A minibinder against a fructosamine kinase family protein

A lone tryptophan, set in a loop, marks one side of the site considered here on a fructosamine kinase family protein from Komagataeibacter. Nearby lie a strand and a helix bearing aliphatic side chains. All structures and outcomes below are computational predictions from a structural model, plausible but not measured.

Target sequence: LPADGRLSRCWDDLARVLSLAHTGRPDGDGIRYGWSGDHAFGAVKVCNDWTETWPDFWARHRIGVHLAHVPVDLGRQLETLMRRLPDLLPATPAPCLLHGDLWGGNVLVSDRHVTGLIDPCCYYGHAEVDLATPGVFSQPPAGFYARHGGLARGHEVRFAIYRLWTALVHLRLFGVTYRPMVAQYLNDAGVY

Starting binder, 64 residues: MLNVFSAKFLNILSVMVVDEDGVKIYSKSKDGKVTEYDGKDNESYDDDDDDDFDFEEILASLLR

Backbone model:
């Protein structure tokens, strides 16, 4: 079955699995976002240096890292978004253990249960990253979000911001076919 | 379509297994060595030195 087809019977179980993983927290008493090491998708490096606020983490490590690798017009849009992130993202959401690359092809299913999540790009971050990413290549039903704990006000813009990272990685790995997806998520995030 | 293309070229190198007891992450290096993260720092102890993690067997059990 296609990855999306297998997941169609397991959205509730995926939400359950994510709820359990998202209880994970970094060691220590402080609020911080990141991981002990970096990740990579081929030549696309994923930086996980620790930050004390979530907008700083996303601006520096999920958006800003692409500036040197994209056309100038796209780079200017990304810089505009980065300046807005403190107003668009929560300052200190609970730092949850994330899968970090959660699209349908990374979900293992057996007998209608999620048995594992493959090739994680783990870090501690805002749980909504793992909720947003399945929507890049699939259409999660409303029950998926409700089962995890519901959607907070403003999530539409935040989801566009989080999905933009996946689109940027794909643009860099696979080329201009992904430029329209990047443009759409920027538009959805309010950047023209 | 392009996520299918990415899946076709994906070489599975790690898996996150999640249940009520916690999260375990099994990773396979280029050398074929398998490591386990169990919610602690990189200072995890392998208390059973004669237990080898067989990554392919772990994956096979998750697909049953």
């Amino acid at each position: 079955l296609p990855a999306d087809g297998r997941l169609s019977r397991c959205w509730d179980d995926l939400a359950r699995v994510l709820s359990l993983a998202h209880t994970g927290r970094p060691d220590g008493d402080g609020i911080r976002y990141g991981w002990s090491g970096d990740h990579a998708f081929g030549a696309v490096k994923v930086c996980n240096d620790w930050t004390e606020t979530w907008p700083d983490f996303w601006a520096r490590h999920r958006i800003g890292v692409h500036l040197a690798h994209v056309p100038v017009d796209l780079g200017r849009q990304l810089e505009t978004l980065m300046r807005r992130l403190p107003d668009l993202l929560p300052a200190t959401p609970a730092p949850c253990l994330l899968h970090g690359d959660l699209w349908g092809g990374n979900v293992l299913v057996s007998d209608r249960h999620v048995t594992g999540l493959i090739d994680p790009c783990c870090y501690y971050g805002h749980a909504e990253v793992d909720l947003a990413t399945p929507g890049v290549f699939s259409q999660p039903p409303a029950g998926f979000y409700a089962r995890h704990g519901g959607l907070a006000r403003g999530h539409e813009v935040r989801f566009a911001i989080y999905r933009l990272w996946t689109a940027l990685v794909h643009l860099r790995l696979f080329g201009v076919t992904y430029r329209p997806m990047v443009a759409q998520y920027l538009n959805d995030a309010g950047v023209y | 379509m392009l996520n299918v293309f990415s899946a076709k070229f994906l070489n599975i190198l790690s898996v996150m297994v999640v249940d009520e007891d916690g999260v375990k992450i099994y990773s396979k290096s280029k050398d074929g060595k398998v490591t386990e993260y169990d919610g602690k720092d990189n200072e995890s102890y392998d208390d059973d030195d004669d237990d080898d993690f067989d990554f392919e067997e772990i994956l096979a059990s998750l697909l049953r």

The binder initially pairs its first strand with the target's backbone at L117 and D119, rests Y37 on target W35, and lays its second helix against target L108 and T115. Each design mutates the parent, meaning the best binder so far, and is compared with it.

The first design, L59M with L62A, is strongly disfavored by the calculation, and no reliable binding arrangement emerges. Both mutations lie in the second helix, where L59 only grazes target L108 but L62 packs against target L108 and T115. Alanine probably leaves that surface poorly covered.

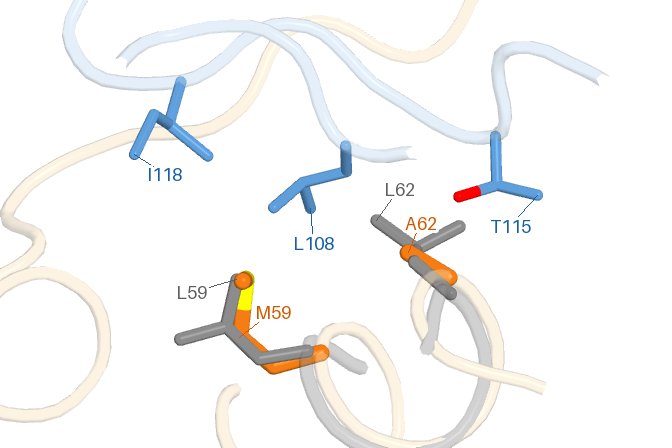
L62A and L59M near target L108, T115 and I118, with old side chains gray, new ones orange and target residues blue. The close-ups each come from a single predicted structure, whose polar contacts are dashed; the text counts only contacts that most of the models share.

V17N, D19Y and Y37F together are predicted to bind much worse, with no dependable placement. In the parent, V17 and D19 brush target T115 and L20, while Y37 lies on target W35. The first strand gains a polar group, a loop gains bulk and the ring loses its hydroxyl, and these effects cannot be separated.

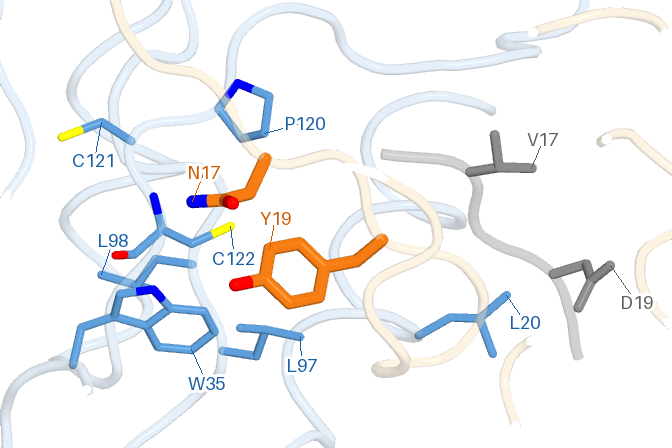
D19Y and V17N, overlaid on the parent's pose, near target L20, W35 and L97.

For V15R, M16Q and L63S, the predicted effect is strongly negative, and the binder's position becomes uncertain. Three hydrophobic residues turn polar or charged: V15 against target G116 and I118, M16 against target L117 and P120, and L63 against target L108. Burying polar groups on these surfaces is likely to be costly.

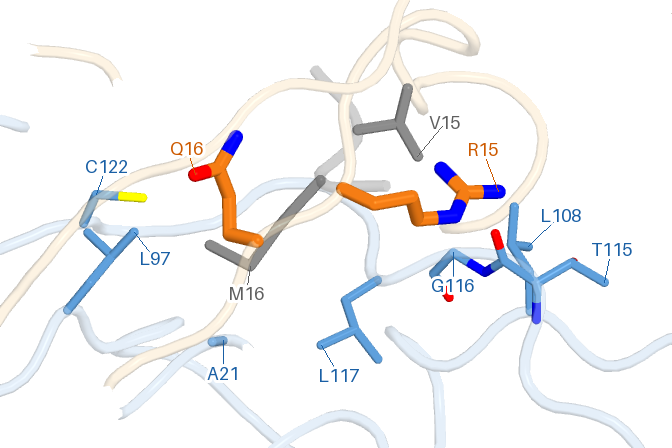
M16Q and V15R, overlaid on the parent's pose, near target G116, L117 and C122.

Combining L2R, I12K and L59W leaves predicted binding about the same. The binder shifts, and R2 leaves target Y178 to form a salt bridge with target D4 and pack on target W103. W59 reaches target I118, which residue 12 no longer covers. Gains and losses may cancel, and the parent stays.

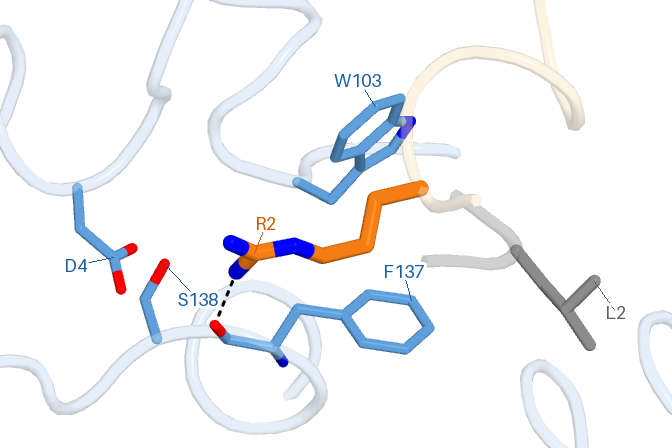
L2R near target D4, W103 and F137, with the old binder overlaid on the new pose.

The calculation is similarly indifferent to L2M, Y37M and D41R. In a shifted pose, residue 2 loses its hold on the target, while M37 still packs on target W35, suggesting that a ring is not essential there. R41 removes a like-charge pairing with target D27 but makes only faint contact.

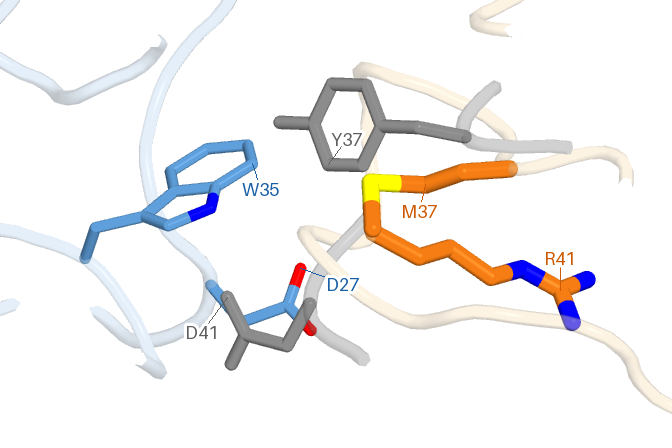
D41R and Y37M near target D27 and W35, with the old binder overlaid on the new pose.

S14E with V15F, both in the first strand, is predicted to bind better. E14 keeps the backbone pairing with target D119, gives up a second hydrogen bond to it, and packs against target P120. F15 rests on target I118. As the binder shifts, its L13 and R64 lose hydrogen bonds, but its M16 gains target H99 and C122, and its I25 reaches target W35. This broader packing may explain the gain, and the design becomes the parent.

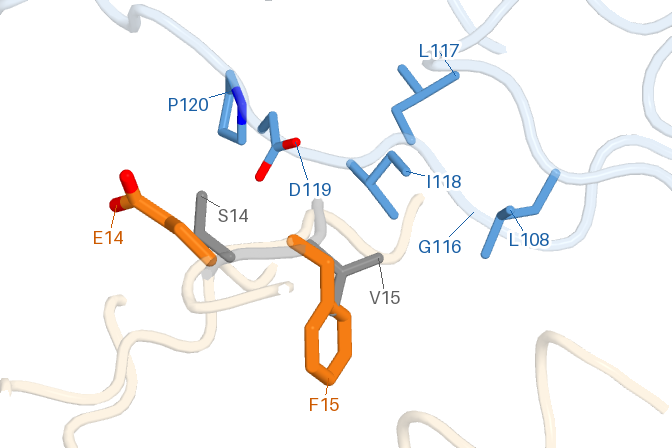
S14E and V15F beside target I118, D119 and P120.

The set I12Q, E14R and I25F is heavily disfavored. The binder adopts a different pose, in which Q12 leaves target I118, R14 keeps its backbone pairing but leaves target P120, and F25 retains target C122 without W35. The loss of nonpolar contact at all three positions is a plausible cause.

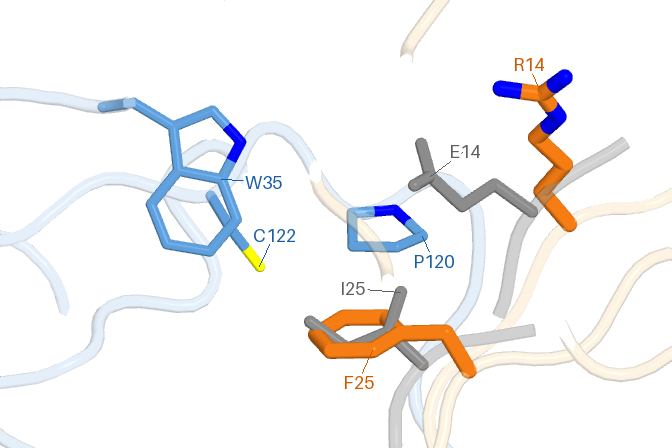
E14R and I25F near target W35, P120 and C122.

With G39A, N42H and R64Q, the predicted effect is positive. In the fourth strand, where asparagine met only target D27, H42 also packs on target P26 and hydrogen-bonds to the backbone of target R25, as suits a flat, polar ring. A39 lightly touches target L97 and Y124, and the terminal Q64 restores a backbone hydrogen bond to target S110. These gains apparently outweigh a lost hydrogen bond between binder Y37 and target Y124. All three mutations pass into the new parent.

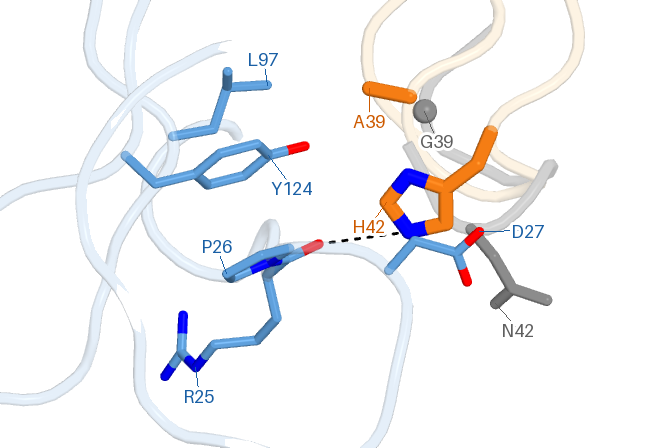
N42H and G39A near target R25, P26, D27, L97 and Y124.

A design carrying E14F and Y37W is predicted to bind far worse and cannot be placed with confidence. Both mutations enlarge side chains that already fit against the target, at P120 and W35 respectively, so crowding is a possible cause.

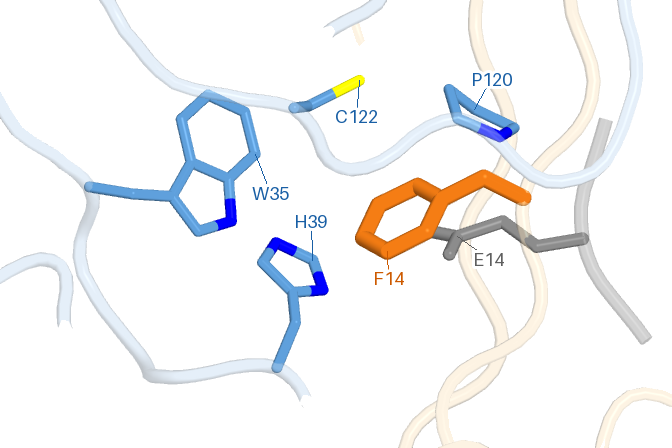
E14F near target W35, H39 and P120.

F9Y, I12V and V23T are strongly disfavored as a group, again without a settled pose. F9, in the first helix, has no lasting target contact. However, I12V shortens the side chain on target I118, and V23T brings a hydroxyl to the nonpolar target residues A21 and L97.

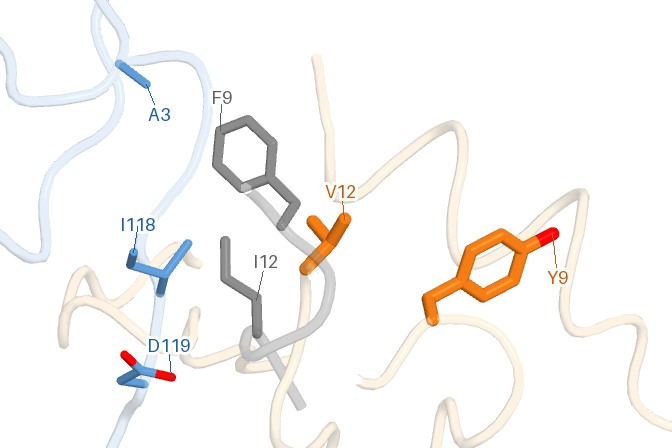
F9Y and I12V, overlaid on the parent's pose, near target A3, I118 and D119.

Pairing F15G with A39K has a large negative predicted effect. Glycine removes the ring from target I118 and probably loosens the strand, while K39 lies against target W35. The shifted binder finds new polar contacts, including a salt bridge from its K8 to target D49, but loses the packing of I12 and E14 and the hydrogen bond of H42.

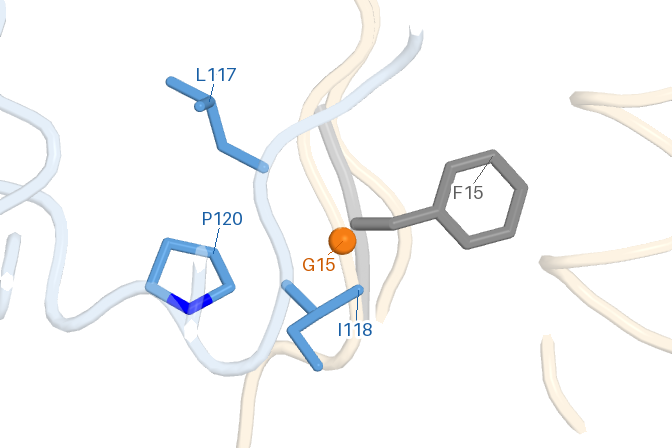
F15G beside target L117, I118 and P120.

F9Y with M16Q is predicted to bind much worse, and no trustworthy complex results. The parent's M16 nestles among target H99, L117, P120 and C122. Glutamine is similar in length, but its amide is presumably ill suited to this largely nonpolar pocket.

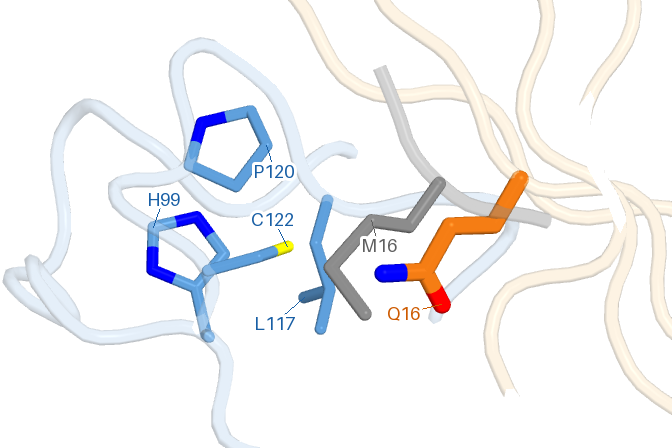
M16Q, overlaid on the parent's pose, among target H99, L117, P120 and C122.

When F9Y is joined by S29D and L63I, the predicted effect is neutral. Residues 9 and 29 make no stable contact before or after, and I63 touches target L108 more lightly than leucine. The parent is retained, but the tolerance of F9Y here points to M16Q as the damaging mutation in the preceding design.

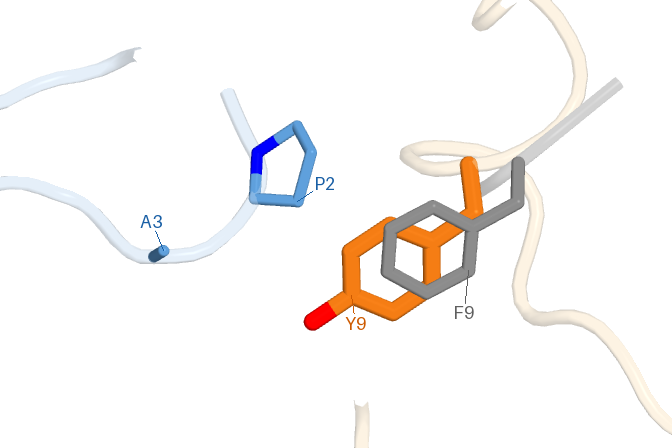
F9Y near target P2 and A3.

The calculation strongly disfavors K8N, E14Q and L59I. Q14 preserves the contacts with target D119 and P120, N8 skims the target around H39, and I59 loses a marginal contact with target L108. The pose shifts and binder I12 leaves target I118, yet these changes hardly explain so large a decline.

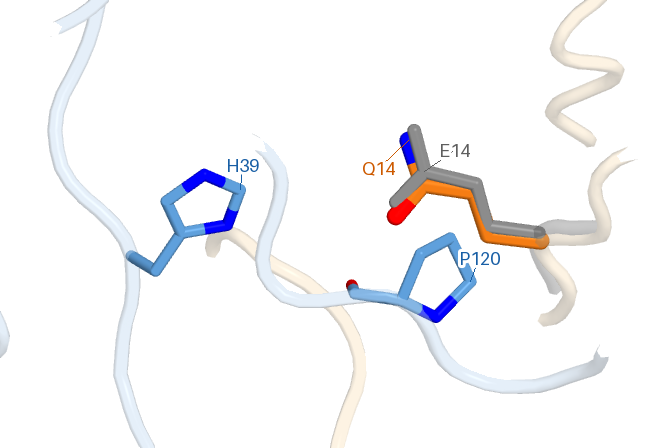
E14Q near target H39 and P120.

E14S, V18I and H42I yield a design predicted to bind far worse. S14 keeps the contacts of glutamate, and I18 reaches target L117 as binder M16 loses its packing there. Isoleucine at 42 cannot supply the hydrogen bond to target R25 and also leaves target P26, a likely part of the cost.

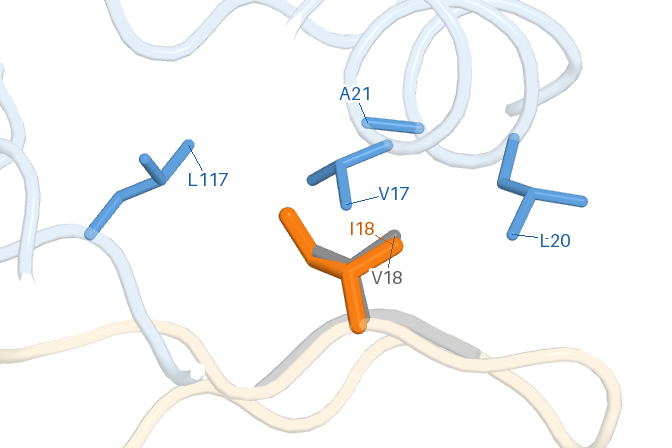
V18I among target V17, L20, A21 and L117.

The predicted effect of F9L, F15I and L59K is negative, though less severely so. I15 only grazes target I118, L9 scarcely meets target L108, and neither K59 nor binder L62 rests on that leucine any longer. New hydrogen bonds to target D119 seemingly fail to offset the thinner packing.

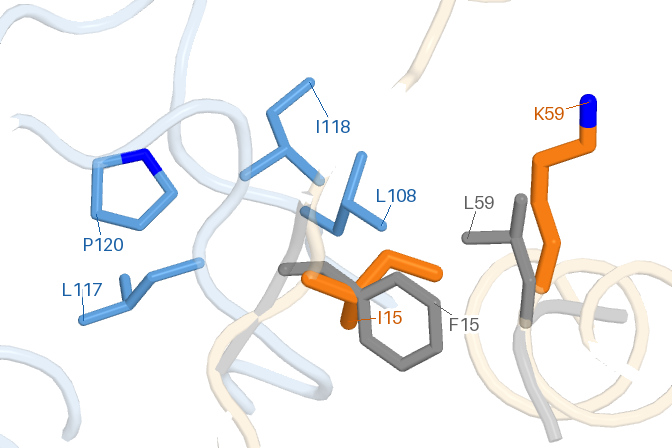
F15I and L59K near target L108, L117 and I118.

K8M, V18I and L62I are together neither favored nor disfavored, so the parent stands. M8 stays clear of the target, I18 again adds target L117, and I62 reproduces the contacts of leucine with target L108 and T115, although binder Q64 loses its hydrogen bond. V18I is thus unlikely to explain the earlier decline by itself.

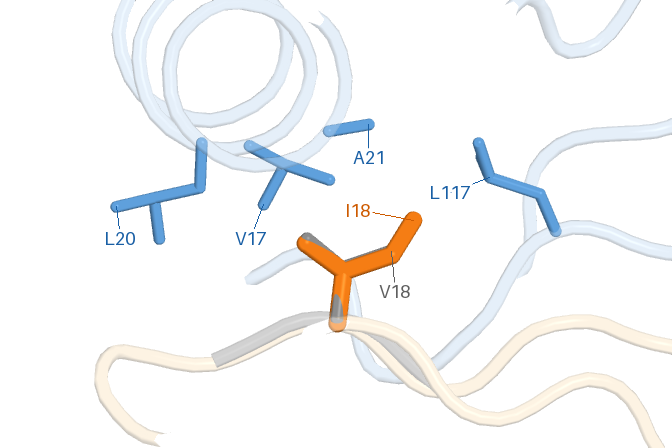
V18I beside target V17, L20, A21 and L117.

Y37L with L62V is predicted to bind much worse, with no credible pose. Leucine may cover target W35 less well than tyrosine or the flexible methionine, and valine may be too short for target L108 and T115. Either mutation could be responsible.

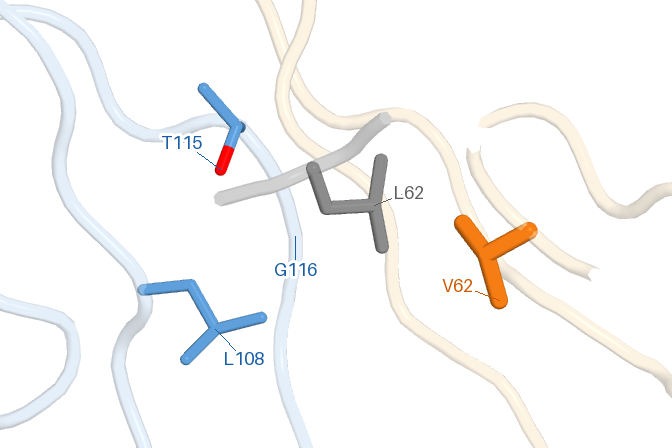
L62V, overlaid on the parent's pose, near target L108, T115 and G116.

The best design overall carries S14E, V15F, G39A, N42H and R64Q. It is predicted to bind far better than the starting binder, through a confidently modelled interface.

Final sequence: MLNVFSAKFLNILEFMVVDEDGVKIYSKSKDGKVTEYDAKDHESYDDDDDDDFDFEEILASLLQ

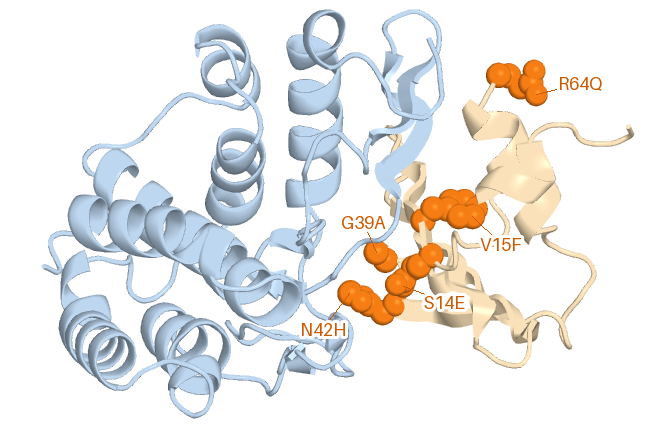
The final complex, with the target pale blue, the binder pale orange and side chains that differ from the start as orange spheres.

For this target, the predictions favor a binder strand paired with the backbone of L117 and D119, presenting glutamate at 14 toward target P120, phenylalanine at 15 on target I118, and methionine at 16 in the pocket by target H99 and C122. Around that core, they favor aliphatic binder residues at 12, 18, 23 and 25, tyrosine or perhaps methionine at 37 against target W35, histidine at 42 beside target R25 to D27, and leucine or isoleucine at 62 and 63 over target L108. They weigh against a polar residue at 16, smaller side chains at 15 or 62, replacing E14 or H42, and trading nonpolar packing for peripheral polar contacts. Because the mutations come in groups, each single-position preference remains an inference.